Biochemist: The target is a heavy metal-responsive transcriptional regulator from Cyanophyceae, with this sequence: MKIGELSSKSQVPIKTIRYYEEIGLLPVPERTEGHFRLFPSETIERLLFIKRLQMLGLSLQEVKECLAVFDRGELPCAELRVKLERHIKATDLQIQELTALRQQLYDTLQNWDENPQPQANIICPNLQI

The starting design is a 75-residue minibinder: GSFSSAERRRLERRLARRQLAILRVEYRRNYLALQERLQESDDDDDDDDDEDMQRLRAFHRYYERKFERFQRLAQ

Here is the predicted structure of the unmutated complex.
């Protein structure tokens, strides 16, 4: 199929498909006599796989690693699971930290004095530990 | 007290892992925004000097460098 049809069926932009070819995530397509790229139909599933991983926040290098396992004829599932588990754990810690920061911001504003008085050696009287 | 080299290195690894998590969220958000923009201009121009192709290369180069840096620090 030509790149326009591939883009429509995969919902991946034409320029993104060209970039994935450029960096070797896709096999080099055959060309027609008019020099148009001709992709096999299995390219649709490969693009959907790349898109799903990027929507989960995996880098292109991590996507390359998963595709390399698949291209050797193996399932990438175990390697992918390890990456996802690490990401979940780190994300949970970040959520906890951001939640604590949000609460600290609310607490700081709880008793904000709109008419603060200057105090010696104090930059902002409302901002105390 | 002063931090030992081992304690400083353990802290550095922890901070790098946290930065990787932040980076993944940022990457996902900006990737989705770029894909949406590229879908709007959707043409089959094979010009390598195309502004959209240059933007896409720069986007991925930027994030590749950042991922590589923090992954090294996290080890």
């Amino acid at each position: 199929m030509k790149i326009g049809e591939l883009s429509s069926k995969s919902q991946v932009p034409i320029k993104t498909i060209r970039y994935y070819e450029e960096i070797g995530l896709l096999p080099v397509p055959e060309r027609t006599e008019g020099h148009f790229r001709l992709f096999p139909s299995e390219t649709i599933e490969r693009l959907l796989f790349i898109k799903r991983l990027q929507m989960l926040g995996l880098s292109l290098q991590e996507v390359k690693e998963c595709l390399a396992v698949f291209d050797r004829g193996e399932l990438p599932c175990a390697e992918l699971r390890v990456k996802l588990e690490r990401h979940i754990k780190a994300t949970d810690l970040q959520i906890q930290e951001l939640t604590a920061l949000r609460q600290q911001l609310y607490d700081t504003l709880q008793n904000w004095d709109e008419n603060p008085q200057p105090q010696a050696n104090i930059i902002c009287p409302n901002l105390q530990i | 007290g002063s931090f030992s080299s081992a304690e400083r290195r353990r802290l550095e690894r922890r901070l790098a892992r946290r930065q990787l998590a932040i980076l993944r969220v940022e990457y996902r958000r900006n990737y989705l925004a770029l894909q949406e923009r590229l879908q709007e201009s959707d043409d089959d121009d094979d010009d390598d000097d195309d502004e959209d192709m240059q933007r896409l290369r720069a986007f991925h180069r930027y994030y590749e460098r950042k991922f590589e840096r923090f992954q090294r620090l996290a080890q």

How does it sit?

Structural biologist: Its first helix runs from around target E97, past Q54 and M55, to P13. An aspartate-rich loop faces target K15, R18, R31 and R37, and the second helix lies against target Y19 and L60. All structures and outcomes here are computed, and none is measured. Each trial is compared with the baseline, the best design so far.

Biochemist: Consider R18W/R24F/Q35P. Binder R18 pairs with target E97, R24 with E62 and the G57 backbone, and Q35 hydrogen-bonds to T16. Does binding rise, fall or hold?

Structural biologist: It is predicted to fall sharply, and no reliable pose emerges. Lost salt bridges or a proline disrupting the helix could each be responsible.

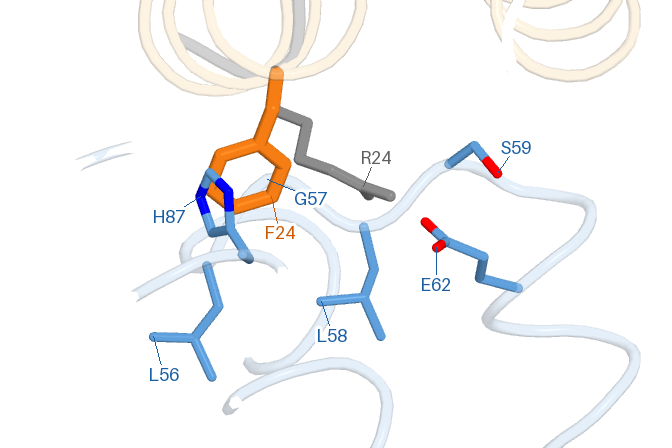
R24F near target G57, E62 and H87, with the variant laid onto the earlier pose, the old side chain gray, the new one orange and target residues blue. Each close-up shows one of several predicted models, with close polar atoms joined by dashes; the text follows the consensus of the predictions, so the two can differ.

Biochemist: Should I prioritize R24L/L56F? Besides binder R24, it replaces binder L56, which rests on target Y19.

Structural biologist: No, predicted binding drops steeply, again without a dependable pose. Both failures make position 24 hydrophobic, suggesting that target E62 favors the arginine, though neither isolates it.

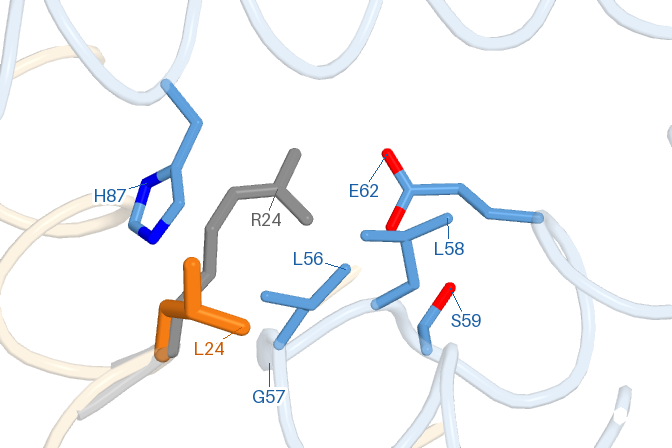
R24L near target G57, E62 and H87, with the variant laid onto the earlier pose.

Biochemist: Would L38M/H60F/F67L bind better or worse? Binder L38 touches target P13 and K15, H60 touches Y19 and L60, and F67 touches S59.

Structural biologist: Much worse, by prediction. Binder M38 and F60 keep those neighbors, but L67 loses steady contact and R24 lets go of the target G57 backbone. The smaller leucine may not reach, though any of the replacements could contribute.

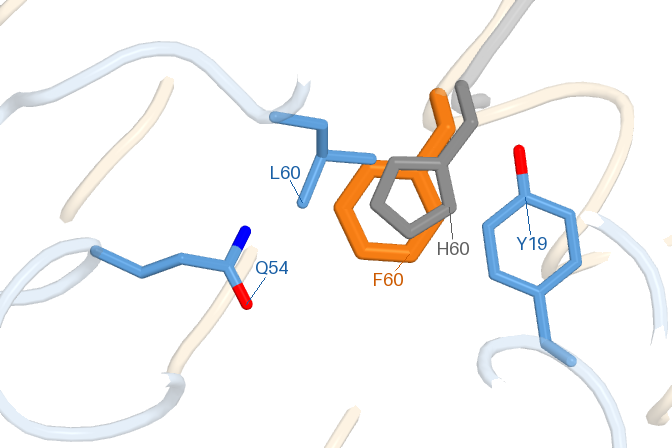
H60F beside target Y19, Q54 and L60.

Biochemist: Binder Y27 hydrogen-bonds to target Q54, while Y31 lies against Q54 and bonds to Y20. Does Y27Q/Y31R leave binding intact?

Structural biologist: No, it impairs modelled binding. Binder Q27 makes no lasting contact, and R31 bonds to the target Q54 backbone. Flexible polar side chains probably cover this patch less well than rings.

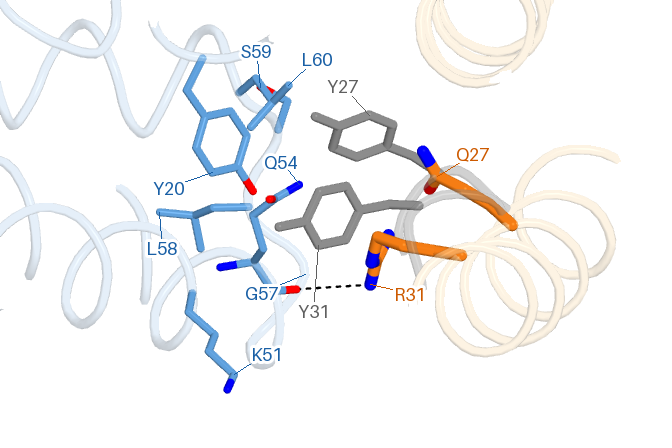
Y27Q and Y31R near target Y20, K51 and Q54.

Biochemist: Binder Q71 only grazes target E62. Does Q71R help or hurt?

Structural biologist: Neither, in the prediction. The arginine finds no stable partner, despite the nearby acid, and there was apparently little to lose.

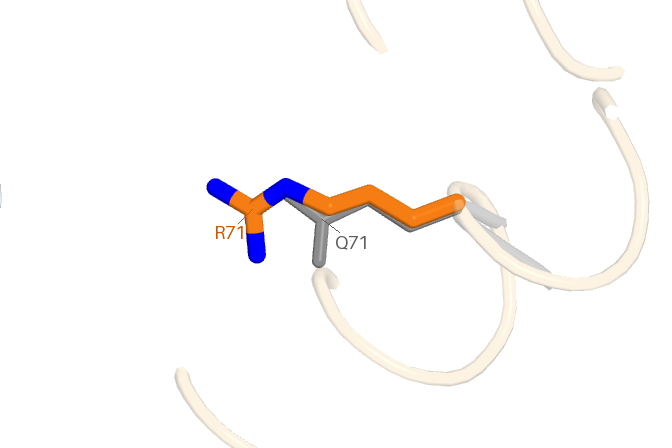
Q71R, with the old binder laid onto the new pose and no target residue close enough to draw.

Biochemist: Consider Y31F/D46R. Binder Y31 has that bond to target Y20, and loop residue D46 forms salt bridges with target R18, R31 and R37. Which way does binding go?

Structural biologist: Up, by prediction, so this becomes the baseline. Binder F31 still leans on target Q54, making the hydroxyl look dispensable. Binder R46 bonds through its backbone to target R18, while D45 gains contacts with I3, F36 and R37. Loop rearrangement may offset the lost salt bridges, but neither replacement can take sole credit.

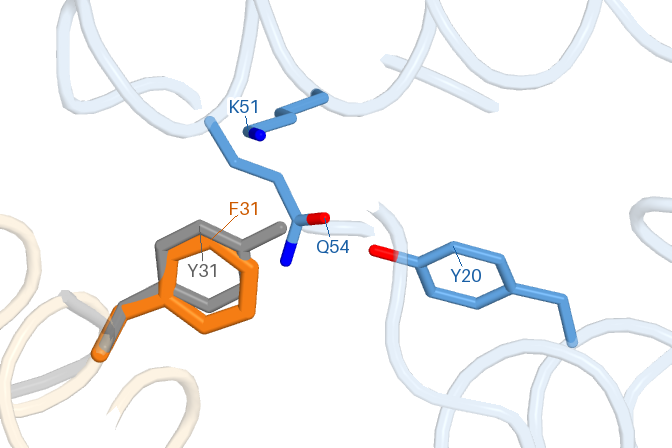
Y31F beside target Y20, K51 and Q54.

Biochemist: Should I prioritize R28S? Binder R28 lies against target M55 and hydrogen-bonds to its backbone.

Structural biologist: Yes, predicted binding rises, and S28 joins the baseline. Serine still touches target M55, while binder Y27 now presses against Q54 and F31 against M55. Removing the long side chain probably lets those rings settle closer.

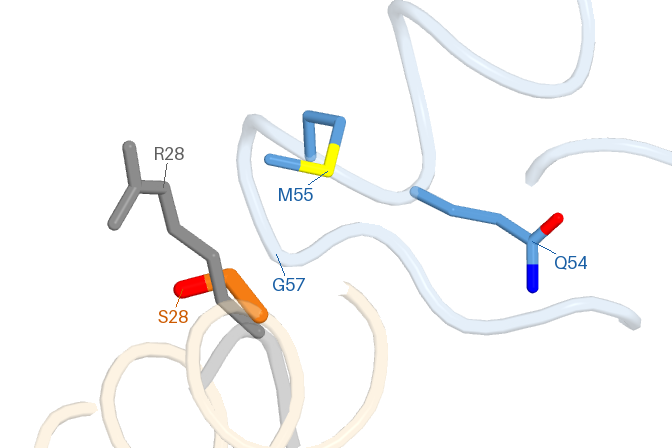
R28S beside target Q54, M55 and G57.

Biochemist: Would D43N/D48E/D50L do better or worse? Binder D43 touches target K15, D50 forms a salt bridge with it, and the D48 backbone bonds to target R18.

Structural biologist: About the same, computationally, so the baseline stays. None of the new residues holds a contact, but binder D49 takes over at target K15. Neighboring aspartates can apparently substitute for each other.

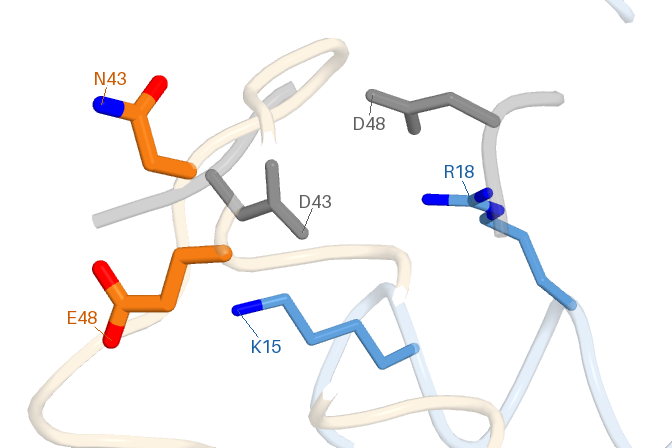
D43N and D48E near target K15 and R18.

Biochemist: Binder D42 has no steady partner in this baseline. Does D42N leave binding intact?

Structural biologist: Yes, predicted binding is essentially untouched, and the replacement is not kept. Asparagine hydrogen-bonds to target S7 and the I14 backbone, but binder D45 leaves target F36, perhaps cancelling the gain.

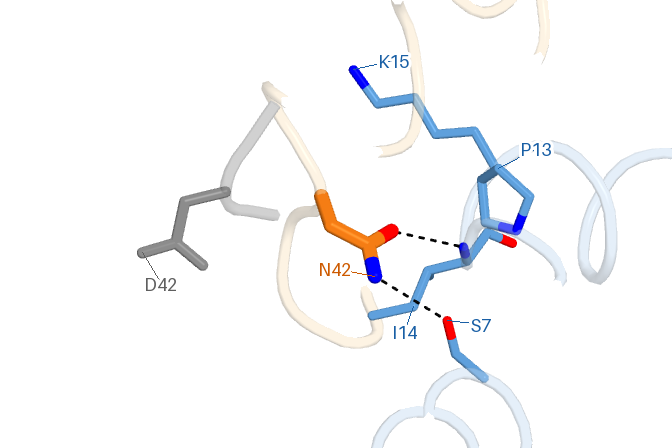
D42N near target S7, P13 and I14.

Biochemist: Binder L32 rests on target M55, and F67 on S59. Does L32Y/F67W help or hurt?

Structural biologist: It is predicted to hurt. Neither larger ring stays in contact, and binder Y27 and S28 lose packing around target Q54, M55 and G57. The extra bulk may unseat the helices.

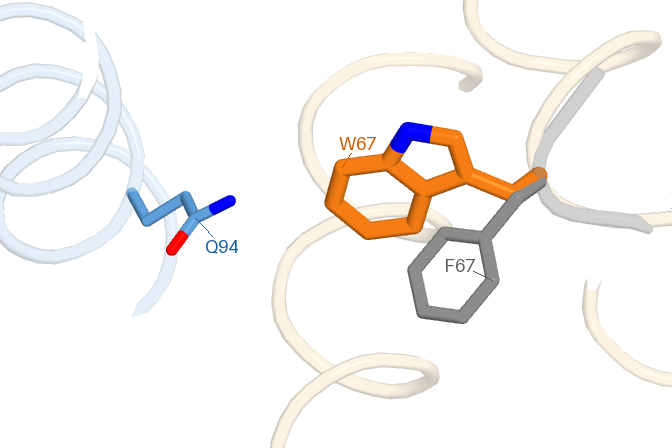
F67W near target Q94, with the old binder laid onto the new pose.

Biochemist: Consider D43N/L56Y. Binder D43 and L56 both touch target K15, and L56 also meets Y19. Is binding raised, lowered or preserved?

Structural biologist: Greatly lowered, in the model. Binder N43 just brushes target I14. Y56 gains a hydrogen bond to target T16, but binder R24 loses E62 and Y27 loses its bond to Q54. Since D43N was tolerated earlier, I suspect the bulky tyrosine shifts the binder.

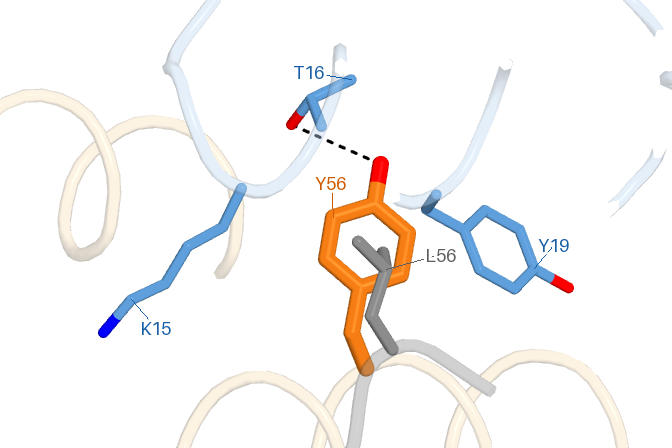
L56Y beside target K15, T16 and Y19.

Biochemist: Should I prioritize R18I/Q39L? Binder R18 has its salt bridge to target E97, and Q39 sits on P13.

Structural biologist: No, expected binding falls. Binder I18 touches target L93, Q94 and E97, and L39 touches Q11 and P13. The added packing may not repay the lost charge pair.

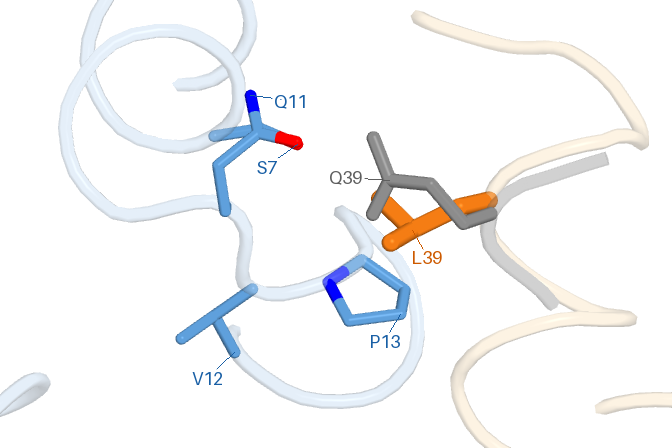
Q39L near target Q11, V12 and P13.

Biochemist: Would R18I/R46D bind better or worse? It replaces that same partner of target E97, along with binder R46, whose backbone bonds to target R18.

Structural biologist: Far worse, by prediction. Binder I18 packs as before and D46 regains a salt bridge to target R37, but D45 leaves I3 and F36. The steeper fall hints that arginine 46 supports a useful loop shape, though the comparison is indirect.

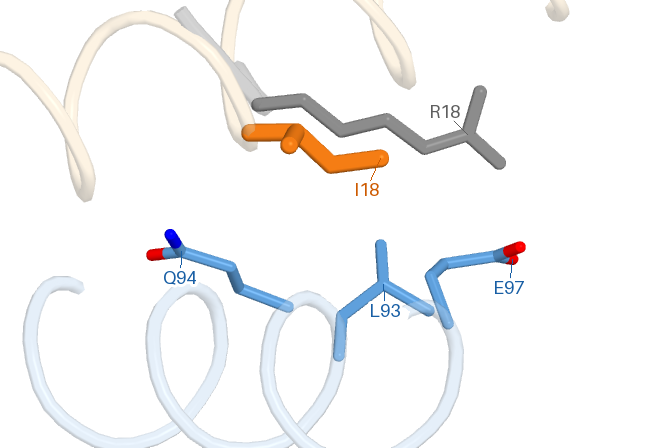
R18I beside target L93, Q94 and E97.

Biochemist: Binder L38 touches target P13, D52 pairs with K15, and R57 pairs with E22 while lying on Y19. Does L38N/D52M/R57S leave binding intact?

Structural biologist: No, predicted binding is severely impaired, with no trustworthy pose. Removing complementary charges and a hydrophobic contact together is plausibly too much, but I cannot apportion the damage.

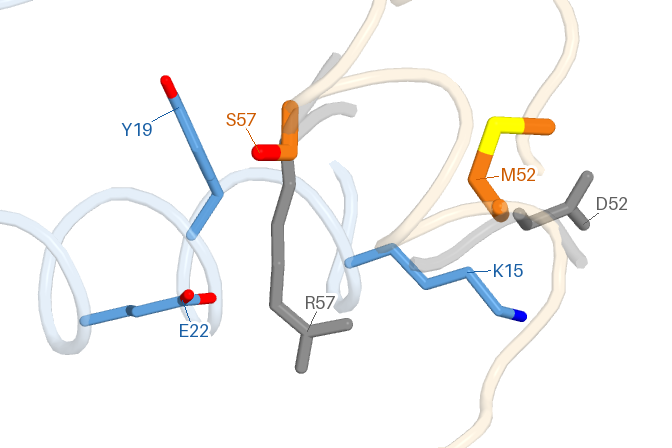
D52M and R57S near target K15, Y19 and E22.

Biochemist: Does Q39L/D42N/D43N help or hurt? Binder Q39 meets target P13, D42 lacks a steady partner, and D43 meets K15.

Structural biologist: It helps in the prediction and becomes the baseline. Binder L39 and N42 both lie against target P13, and N42 bonds to S7 and the I14 backbone. N43 only skims the target, while D44 settles on I3 and I14. Less charge may suit this largely nonpolar patch. D42N alone changed little, so the gain seems to need at least one companion.

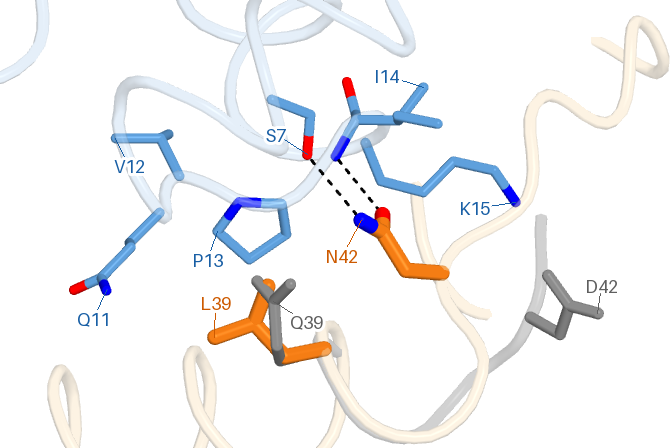
Q39L and D42N near target S7, P13 and I14.

Biochemist: Consider Q71R on this baseline, where binder Q71 hydrogen-bonds to target E62. Does binding rise, fall or hold?

Structural biologist: It is predicted to fall. Arginine again finds no lasting partner, and binder R24 loses target G57. Glutamine now has a bond to give up, which may explain why the same replacement was harmless before.

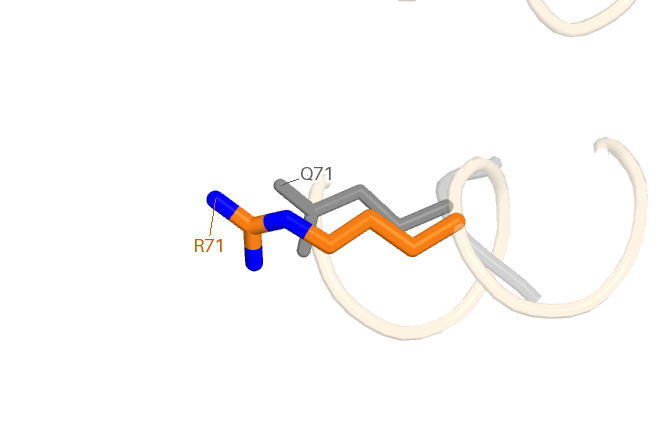
Q71R, with the old binder laid onto the new pose and no target residue near enough to show.

Biochemist: Should I prioritize R18I/Y27F? Binder R18 pairs with target E97, and Y27 bonds to Q54 while covering G57, L58 and S59.

Structural biologist: No, modelled binding declines. Binder I18 touches target L93 and E97, and F27 keeps Q54 and G57 but loses the hydrogen bond and the other contacts. The hydroxyl may matter, but every variant carrying R18I has fared worse, so the cause is uncertain.

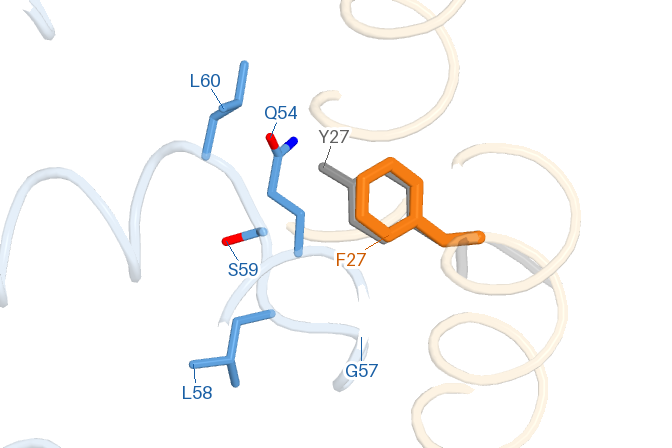
Y27F near target Q54, G57 and S59.

Biochemist: Which design comes out best overall?

Structural biologist: The one carrying R28S/Y31F/Q39L/D42N/D43N/D46R, predicted to bind far better than the start, with a confidently modelled interface: GSFSSAERRRLERRLARRQLAILRVEYSRNFLALQERLLESNNDDRDDDDEDMQRLRAFHRYYERKFERFQRLAQ

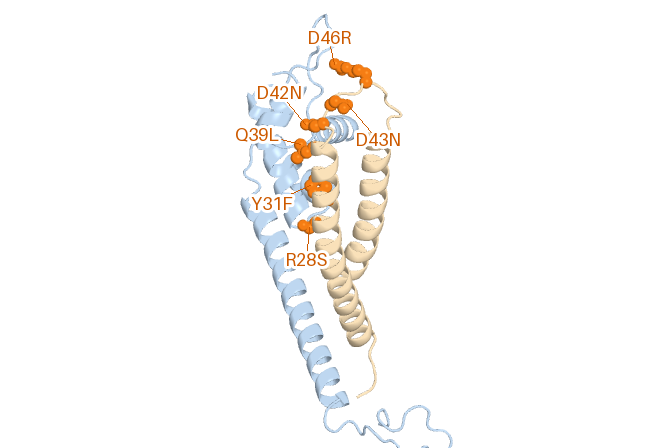
The whole final complex, with the target pale blue, the binder pale orange and side chains that differ from the start as orange spheres.

Biochemist: What does this target want from a binder?

Structural biologist: The predictions favor arginines at binder 18, 24 and 57, facing target E97, E62 and E22. Around target Q54 and M55, they favor tyrosine at binder 27, phenylalanine at 31, leucine at 32 and a small serine at 28. Near target P13, they favor glutamine at binder 35, leucines at 38 and 39, and asparagines at 42 and 43.

The loop keeps acids facing target K15 and R18, yet accepts arginine at binder 46 despite nearby positive charges. On the second helix, binder L56 and H60 cover target Y19, F67 meets S59, and Q71 bonds to E62.

The predictions argue against hydrophobic replacements for the salt-bridging arginines, proline within the first helix, larger rings at binder 32, 56 or 67, and arginine at 71. Most of these preferences come from combined replacements, so only those at 28 and 71 rest on a change made alone.